Client: What are we starting from?

Consultant: The target is a (+)-neomenthol dehydrogenase-like protein from Quercus, possibly just one domain of it. All structures and binding outcomes here come from computation, not experiment.

Client: The target sequence is: MAEATKKYAVVTGANKGTGFEICRKLASNGIVVVLTARDEKKGLEAVEKLREFGLSDHVVFHQLDVADPASIASFADFIKTKYGMLDILVLLKCFWWFN

The starting design, a 70-residue minibinder, is: QNSLRLLLKAFWELRKEKDKGTGTVTVYNFNTDKEITGTISSFKEFVDFLKDNDIFSEDSPFIFRLRFKP

A model of the two together, with the target as the first chain:
């Protein structure tokens, strides 16, 4: 039985460039996207740009600094409280993460 | 400090309760249009799967989708 289930995505570093385009594509396909950026002002500007594409119903902003454990914890609490789960994680910063 | 490991752990813990066992993960690389799927049953296996498939390569402009499904 097919059921219309919302999917939730997070995109890191998404205020510009490839991350912004991924947010636009995901939202256009009906996925709820949390657009994240380290800089709140730049992130909110990016969401405003997505409103011009008619996609604001599918995009929200949340600050996230992937190098800051406290920021990660705050973000995780936000997702858990608001959506209860997460389907898609898009990692866009080119940092060496392990080893 | 392994902040990416912390982010991946948070993502792992955000799985639905019914999905907390052996399941599958799908990773899509937006730069190459490649999609890979692995069977995993622990956070260690999740991280190992990502490492074994070069998801953490520094030279990749990594754009990938992690989607965890049972």
């Amino acid at each position: 039985m097919a059921e219309a289930t919302k999917k939730y995505a997070v995109v890191t570093g998404a205020n510009k460039g490839t991350g912004f385009e991924i947010c636009r594509k995901l939202a256009s396909n009906g996925i709820v996207v949390v657009l994240t950026a380290r800089d709140e002002k730049k992130g909110l500007e990016a969401v405003e740009k997505l409103r011009e594409f008619g996609l604001s119903d599918h995009v929200v902003f949340h600050q996230l600094d992937v190098a800051d454990p406290a920021s990660i914890a705050s973000f995780a609490d936000f997702i858990k409280t608001k959506y209860g789960m997460l389907d898609i994680l898009v990692l866009l910063k080119c940092f060496w993460w392990f080893n | 400090q392994n902040s990416l490991r912390l982010l991946l752990k948070a993502f792992w813990e955000l799985r639905k309760e019914k999905d907390k066992g052996t399941g599958t993960v799908t990773v899509y690389n937006f730069n190459t249009d490649k999609e890979i799927t692995g069977t995993i049953s622990s956070f260690k296996e999740f991280v190992d799967f990502l490492k074994d498939n070069d998801i953490f390569s520094e030279d990749s402009p990594f754009i990938f989708r992690l989607r965890f499904k049972p």

How does it sit?

Consultant: Its first helix runs from S3, hydrogen-bonded to the backbone of target A67, to F11 and L14, which lie against target L86 and nearby residues. Its third strand follows target I88 to L92, and binder F30 touches target I22.

Client: The first candidate is L4N, in the first helix, where the leucine rests on target L91. Is it predicted to improve on the starting design?

Consultant: No, it is a step backward, with no reliable pose. A polar amide is probably a poor partner for leucine. The starting design remains the running best.

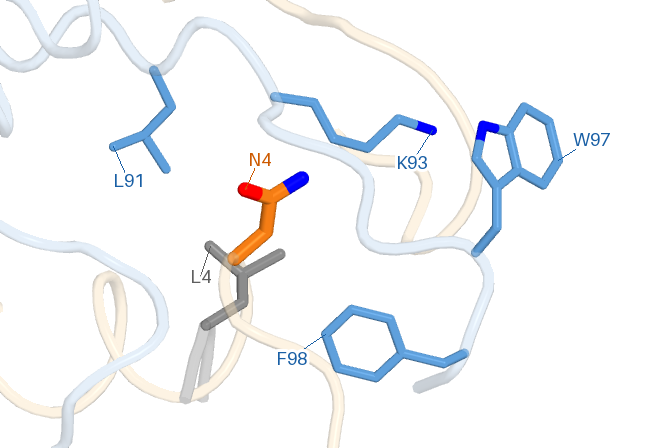
L4N near target L91, K93, W97 and F98, with the old side chain gray, the new one orange and target residues blue. In every panel, a dashed line is a polar contact in that particular model; the description keeps to bonds found in a majority of the models.

Client: Next come F56Y and F64L together. Loop residue F56 grazes target W96, and strand residue F64 lies on target L91. Do they reduce predicted binding?

Consultant: Yes, and the placement becomes uncertain. Leucine may cover the target strand less well, but neither mutation can be singled out.

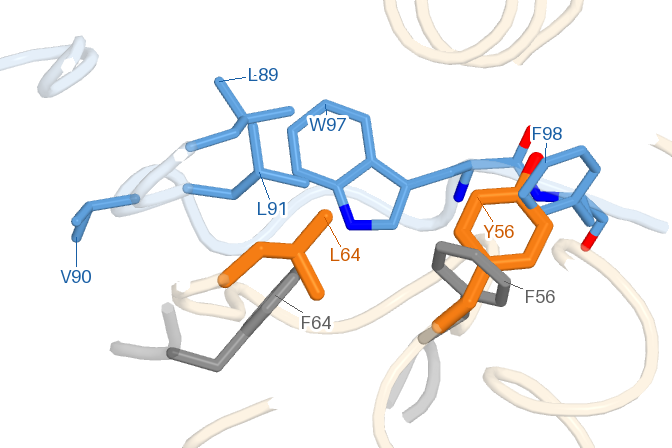
F64L and F56Y overlaid on the earlier pose, with target L89, L91, W97 and F98.

Client: P61T changes a loop proline with no stable target contact. Does it retain, exceed or fall short of the running best's predicted binding?

Consultant: It far exceeds it and becomes the running best. T61 meets target L92, and binder F30 gains target T18. Removing proline's rigid ring may let the adjoining binder strand settle against the target's.

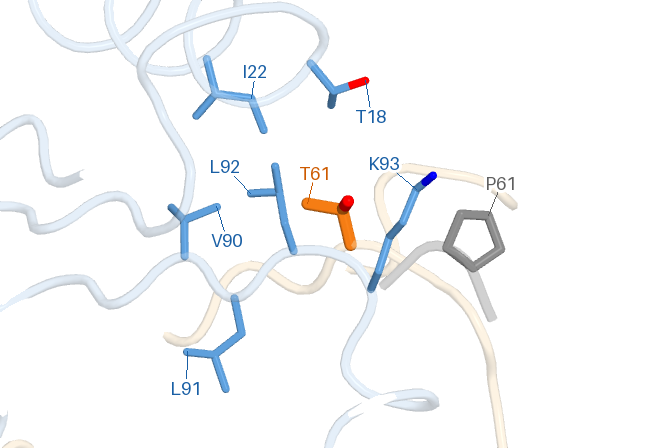
P61T with the old binder overlaid on the new pose, near target T18, I22 and V90 to K93.

Client: F11E replaces a helix ring that now covers target L86 to L89. Is it predicted to bind more strongly?

Consultant: No, much more weakly, and no dependable pose emerges. Glutamate probably pays heavily for burying a charge among greasy side chains, close to acidic target D87.

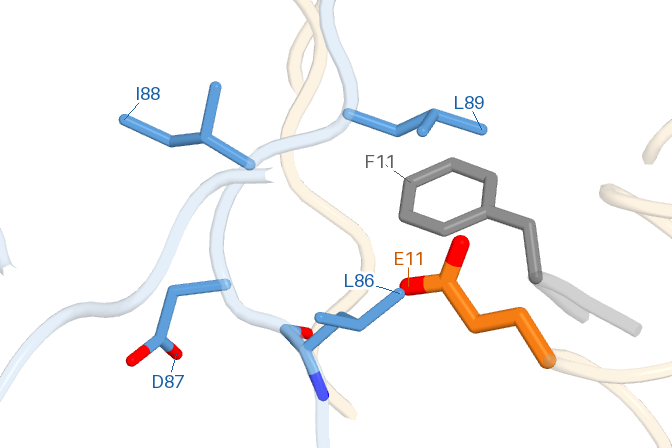
F11E beside target L86, D87, I88 and L89.

Client: And F11W, on that same patch: what is the predicted effect on binding?

Consultant: It impairs it. Tryptophan still touches target L86, I88 and L89 and hydrogen-bonds to the L86 backbone, but binder S3 loses its bond to target A67. The larger ring may nudge the helix out of place.

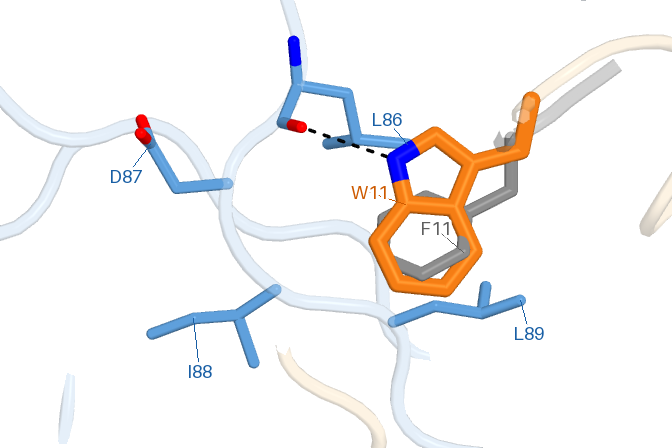
F11W beside target L86, D87, I88 and L89.

Client: L14, at the helix's end, nestles against target I79, K80 and L86. Is L14D a predicted improvement?

Consultant: No, a large step backward, without a credible pose. Even with a lysine nearby, this site seems to need a hydrophobic side chain.

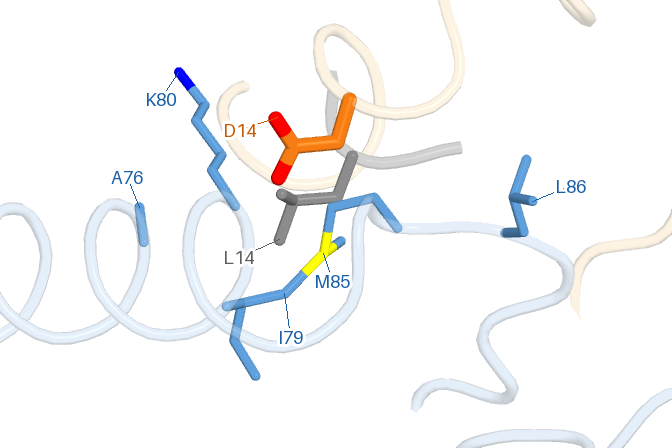
L14D among target A76, I79, K80, M85 and L86.

Client: Loop residue R15 only brushes target L86. Does R15M reduce predicted binding?

Consultant: Yes, although methionine settles against target L86 and D87. The contacts don't explain the loss; perhaps the positive charge helps near that aspartate.

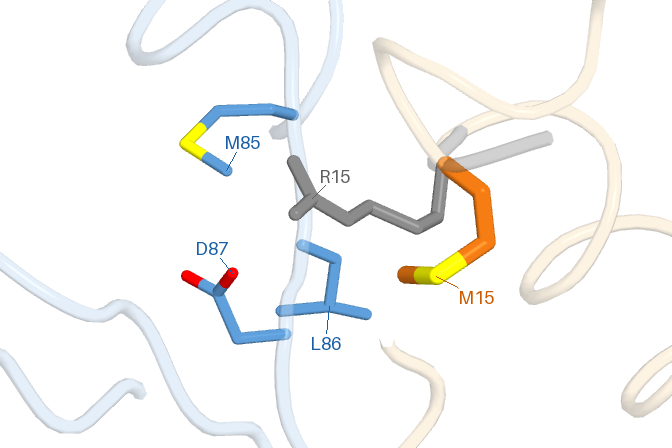
R15M near target M85, L86 and D87.

Client: Strand residue R65 leans on target I88. How does R65L compare in predicted binding?

Consultant: It falls far short. Leucine still touches I88, but the binder shifts. Its T61 loses target L92, its I63 loses target V90, and its F62 loses a backbone hydrogen bond to target L91. Arginine may help hold the strands in register.

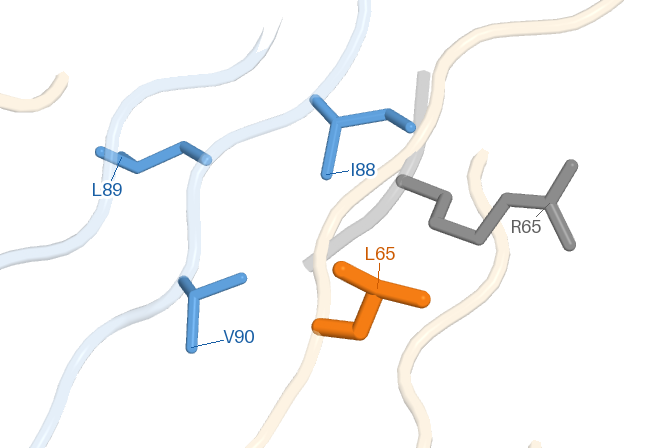
R65L with the old binder overlaid on the new pose, beside target I88, L89 and V90.

Client: Q1, at the binder's tip, skims target W97 and F98. Is Q1M expected to bind more strongly?

Consultant: No, it appears comparable, so the running best stands. Methionine finds no lasting contact, suggesting this end contributes little.

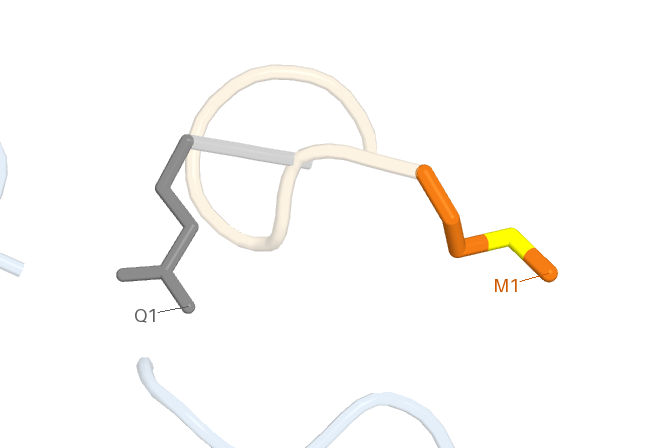
Q1M with the old binder overlaid on the new pose and no target residue close enough to draw.

Client: F64 now lies across target L89 and L91, with a backbone hydrogen bond to L89. What is predicted for F64A?

Consultant: It badly impairs binding. The backbone bond survives, but the side-chain packing goes, as do contacts from binder L4 to target F98 and binder F30 to target T18. Binder F62 picks up target L91, while binder R65 nears the like charge of target K7. Strand pairing apparently cannot make up for the missing ring.

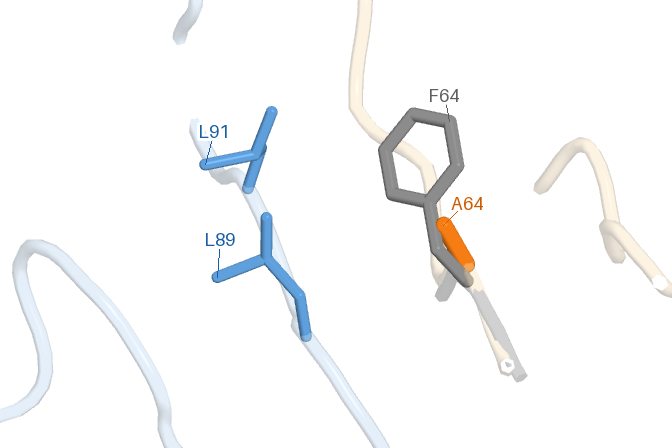
F64A beside target L89 and L91.

Client: Now L4R with F64Y. L4 currently touches target W97 and F98, while F64 covers target L89 and L91. Is the pair a predicted improvement?

Consultant: No, a major step backward, with no trustworthy pose. Both mutations add polarity at hydrophobic contacts, so either or both could be responsible.

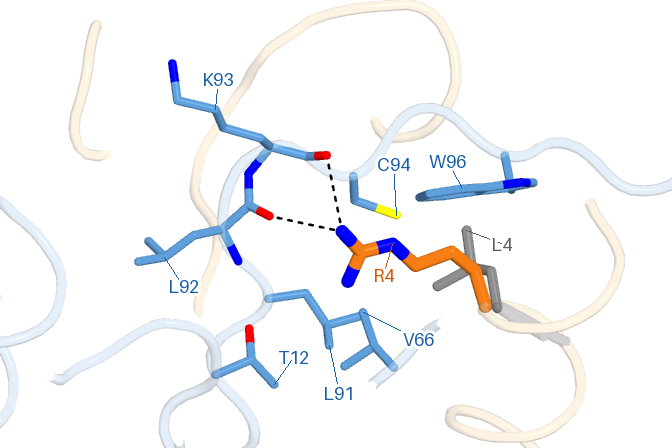
L4R near target V66, L91, K93 and W96.

Client: Helix residue L8 makes only glancing contact with target L89 and L91. Does L8Y reduce predicted binding?

Consultant: Yes, sharply, and the pose is uncertain. Such light contact may hide a tight space that cannot take tyrosine's bulk and hydroxyl.

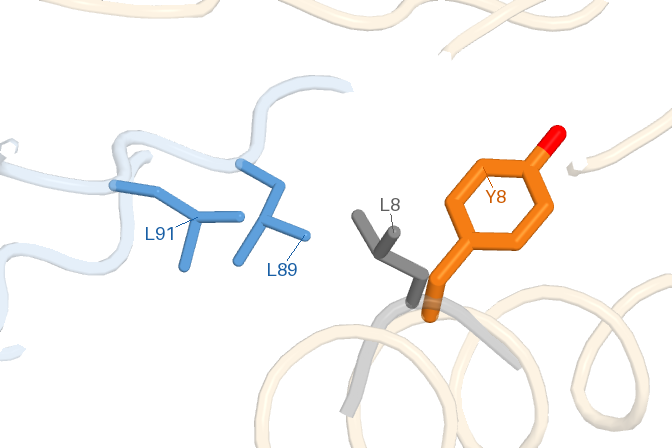
L8Y near target L89 and L91.

Client: Strand residue I63 sits on target V90. Where does I63M stand in predicted binding?

Consultant: It exceeds the running best and takes its place. Methionine touches both target I88 and V90, and binder T61 gains a hydrogen bond to the target K93 backbone. Binder L4 and F56 lose target F98, and binder F30 loses target T18, but the longer, flexible side chain probably fits this hydrophobic face better.

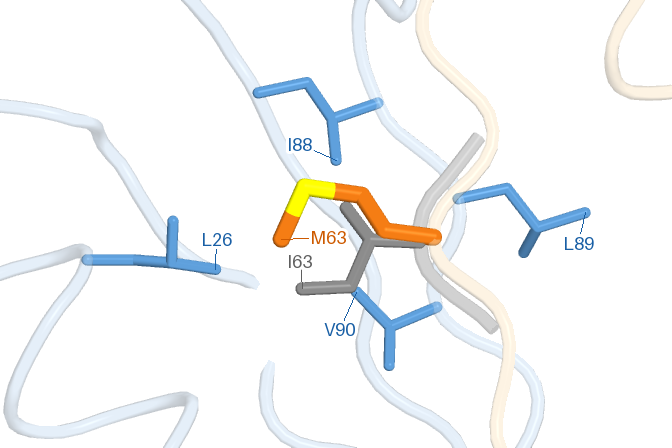
I63M among target L26, I88, L89 and V90.

Client: Next is E58V with F64K. Loop residue E58 has no consistent target contact, and F64 still covers target L89 and L91. Is stronger binding predicted?

Consultant: No, it appears far weaker, with no settled pose. A lysine charge between leucines is the likelier cause, though the two mutations aren't separated.

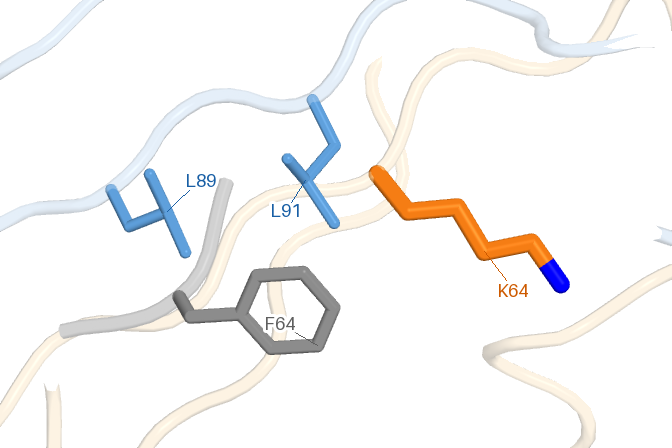
F64K overlaid on the earlier pose, beside target L89 and L91.

Client: Back to F11, on target L86 to L89. What does F11M do to predicted binding?

Consultant: Essentially nothing, and it isn't carried forward. Methionine keeps target L86, I88 and L89. Binder S3 moves its hydrogen bond from target A67 to V66, binder K16 forms a salt bridge with target D87, and binder F62 meets target W96. This position seems to need moderate hydrophobic bulk, not necessarily a ring.

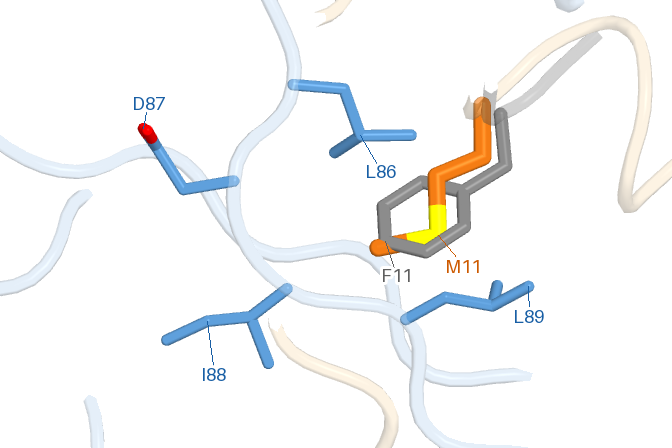
F11M beside target L86, D87, I88 and L89.

Client: K16R and E58Q both change loops. K16 rests on target M85, and E58 has no regular partner. Are they a predicted improvement?

Consultant: Yes, and this becomes the running best. R16 keeps M85, forms a salt bridge with target D87 and hydrogen-bonds to the target K6 backbone, despite the positive charge of target K7 nearby. Q58 lies against target W97, and binder F56 against target W96. Arginine's branched head and glutamine's neutrality could each help, so the credit stays with the pair.

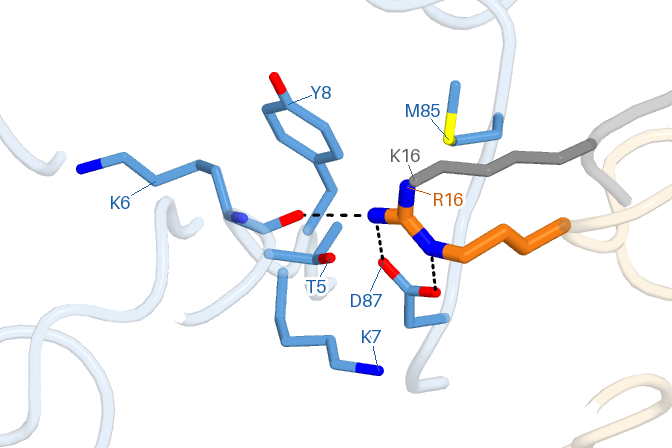
K16R near target K6, K7, M85 and D87.

Client: Now F56Y with D59E, in one loop. F56 touches target W96, and D59 touches target K93 and W97. Do they reduce predicted binding?

Consultant: No, it holds, and the running best is unchanged. Y56 merely grazes target W97, and E59 has no stable contact, so the original contacts look dispensable. That also points tentatively to F64L in the earlier pairing with F56Y.

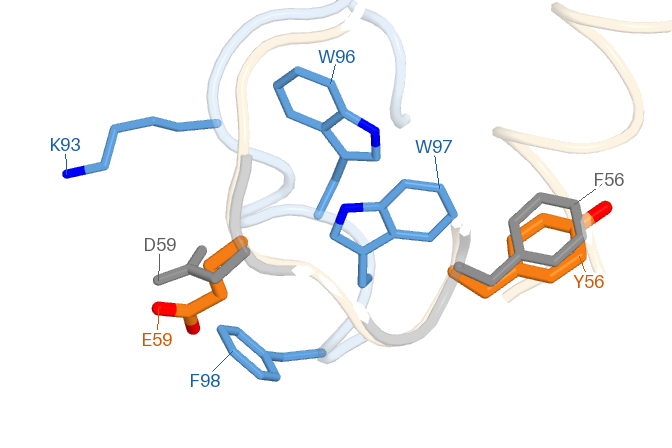
F56Y and D59E near target K93, W96, W97 and F98.

Client: Strand residue F62 lies on target W97 and makes a backbone hydrogen bond with target L91. How does F62R compare in predicted binding?

Consultant: It falls short. The binder shifts, leaving arginine only skimming target L91 to K93. Binder M63 trades target I88 for T18 and L92, and binder F30 gains target V90, while binder F56 and T61 lose their hold on target W96 and L92, respectively. The ring probably helps anchor this end of the strand.

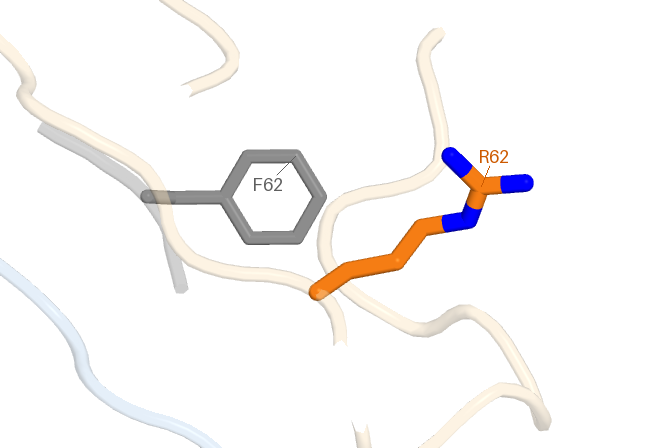
F62R with the old binder overlaid on the new pose and no target residue close enough to draw.

Client: Helix residue S3 touches target A67 and hydrogen-bonds to its backbone. Is S3T predicted to bind more strongly?

Consultant: No, it appears comparable and isn't kept. Threonine bonds to the target V66 backbone instead and touches target A67, P69 and I72. Either small hydroxyl side chain seems to serve.

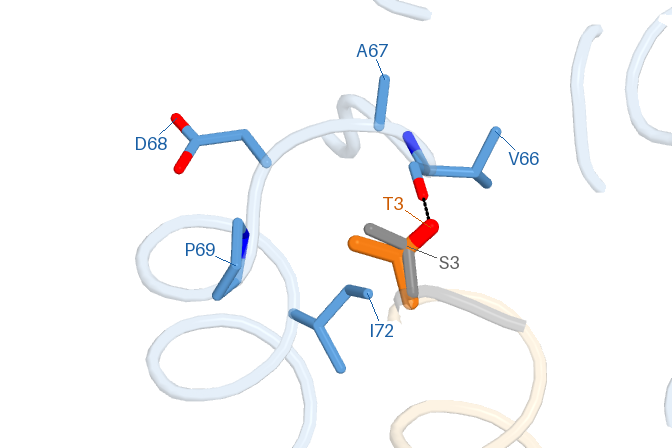
S3T near target V66, A67, P69 and I72.

Client: Which design comes out best overall?

Consultant: The one carrying K16R, E58Q, P61T and I63M. It has a confidently modelled interface and is predicted to bind far better than the start.

Its sequence is: QNSLRLLLKAFWELRREKDKGTGTVTVYNFNTDKEITGTISSFKEFVDFLKDNDIFSQDSTFMFRLRFKP

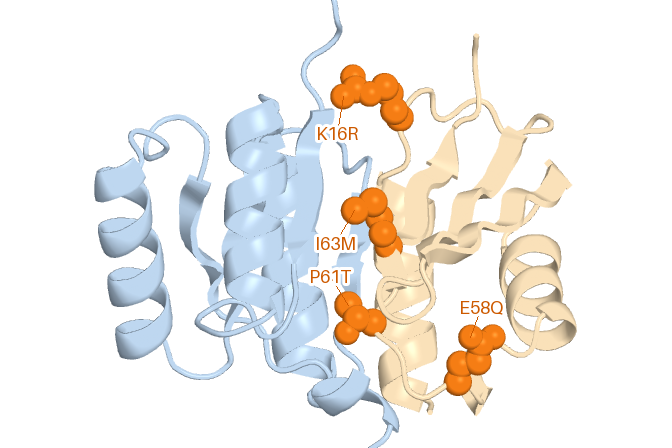
The final complex, with the target pale blue, the binder pale orange and side chains that differ from the start as orange spheres.

Client: So what does this target want from a binder?

Consultant: The predictions favor a strand paired with target L89 and L91, beside a helix supplying hydrophobic cover. On the binder's strand, that means phenylalanine at 62 and 64, methionine at 63 and arginine at 65, preceded by threonine rather than proline at 61. On its helix, they favor leucine at 4, 8 and 14, and phenylalanine or methionine at 11. In its loops, they favor keeping R15 and taking R16, near target D87, together with Q58. Binder positions 1, 3, 56 and 59 tolerate the changes tried.

They argue against charge at binder positions 11, 14 and 62, a polar residue at 4, bulkier side chains at 8 and 11, and shrinking F64. Nor do they reward grease everywhere: swapping binder R15 or R65 for the hydrophobic residues tried lowers predicted binding.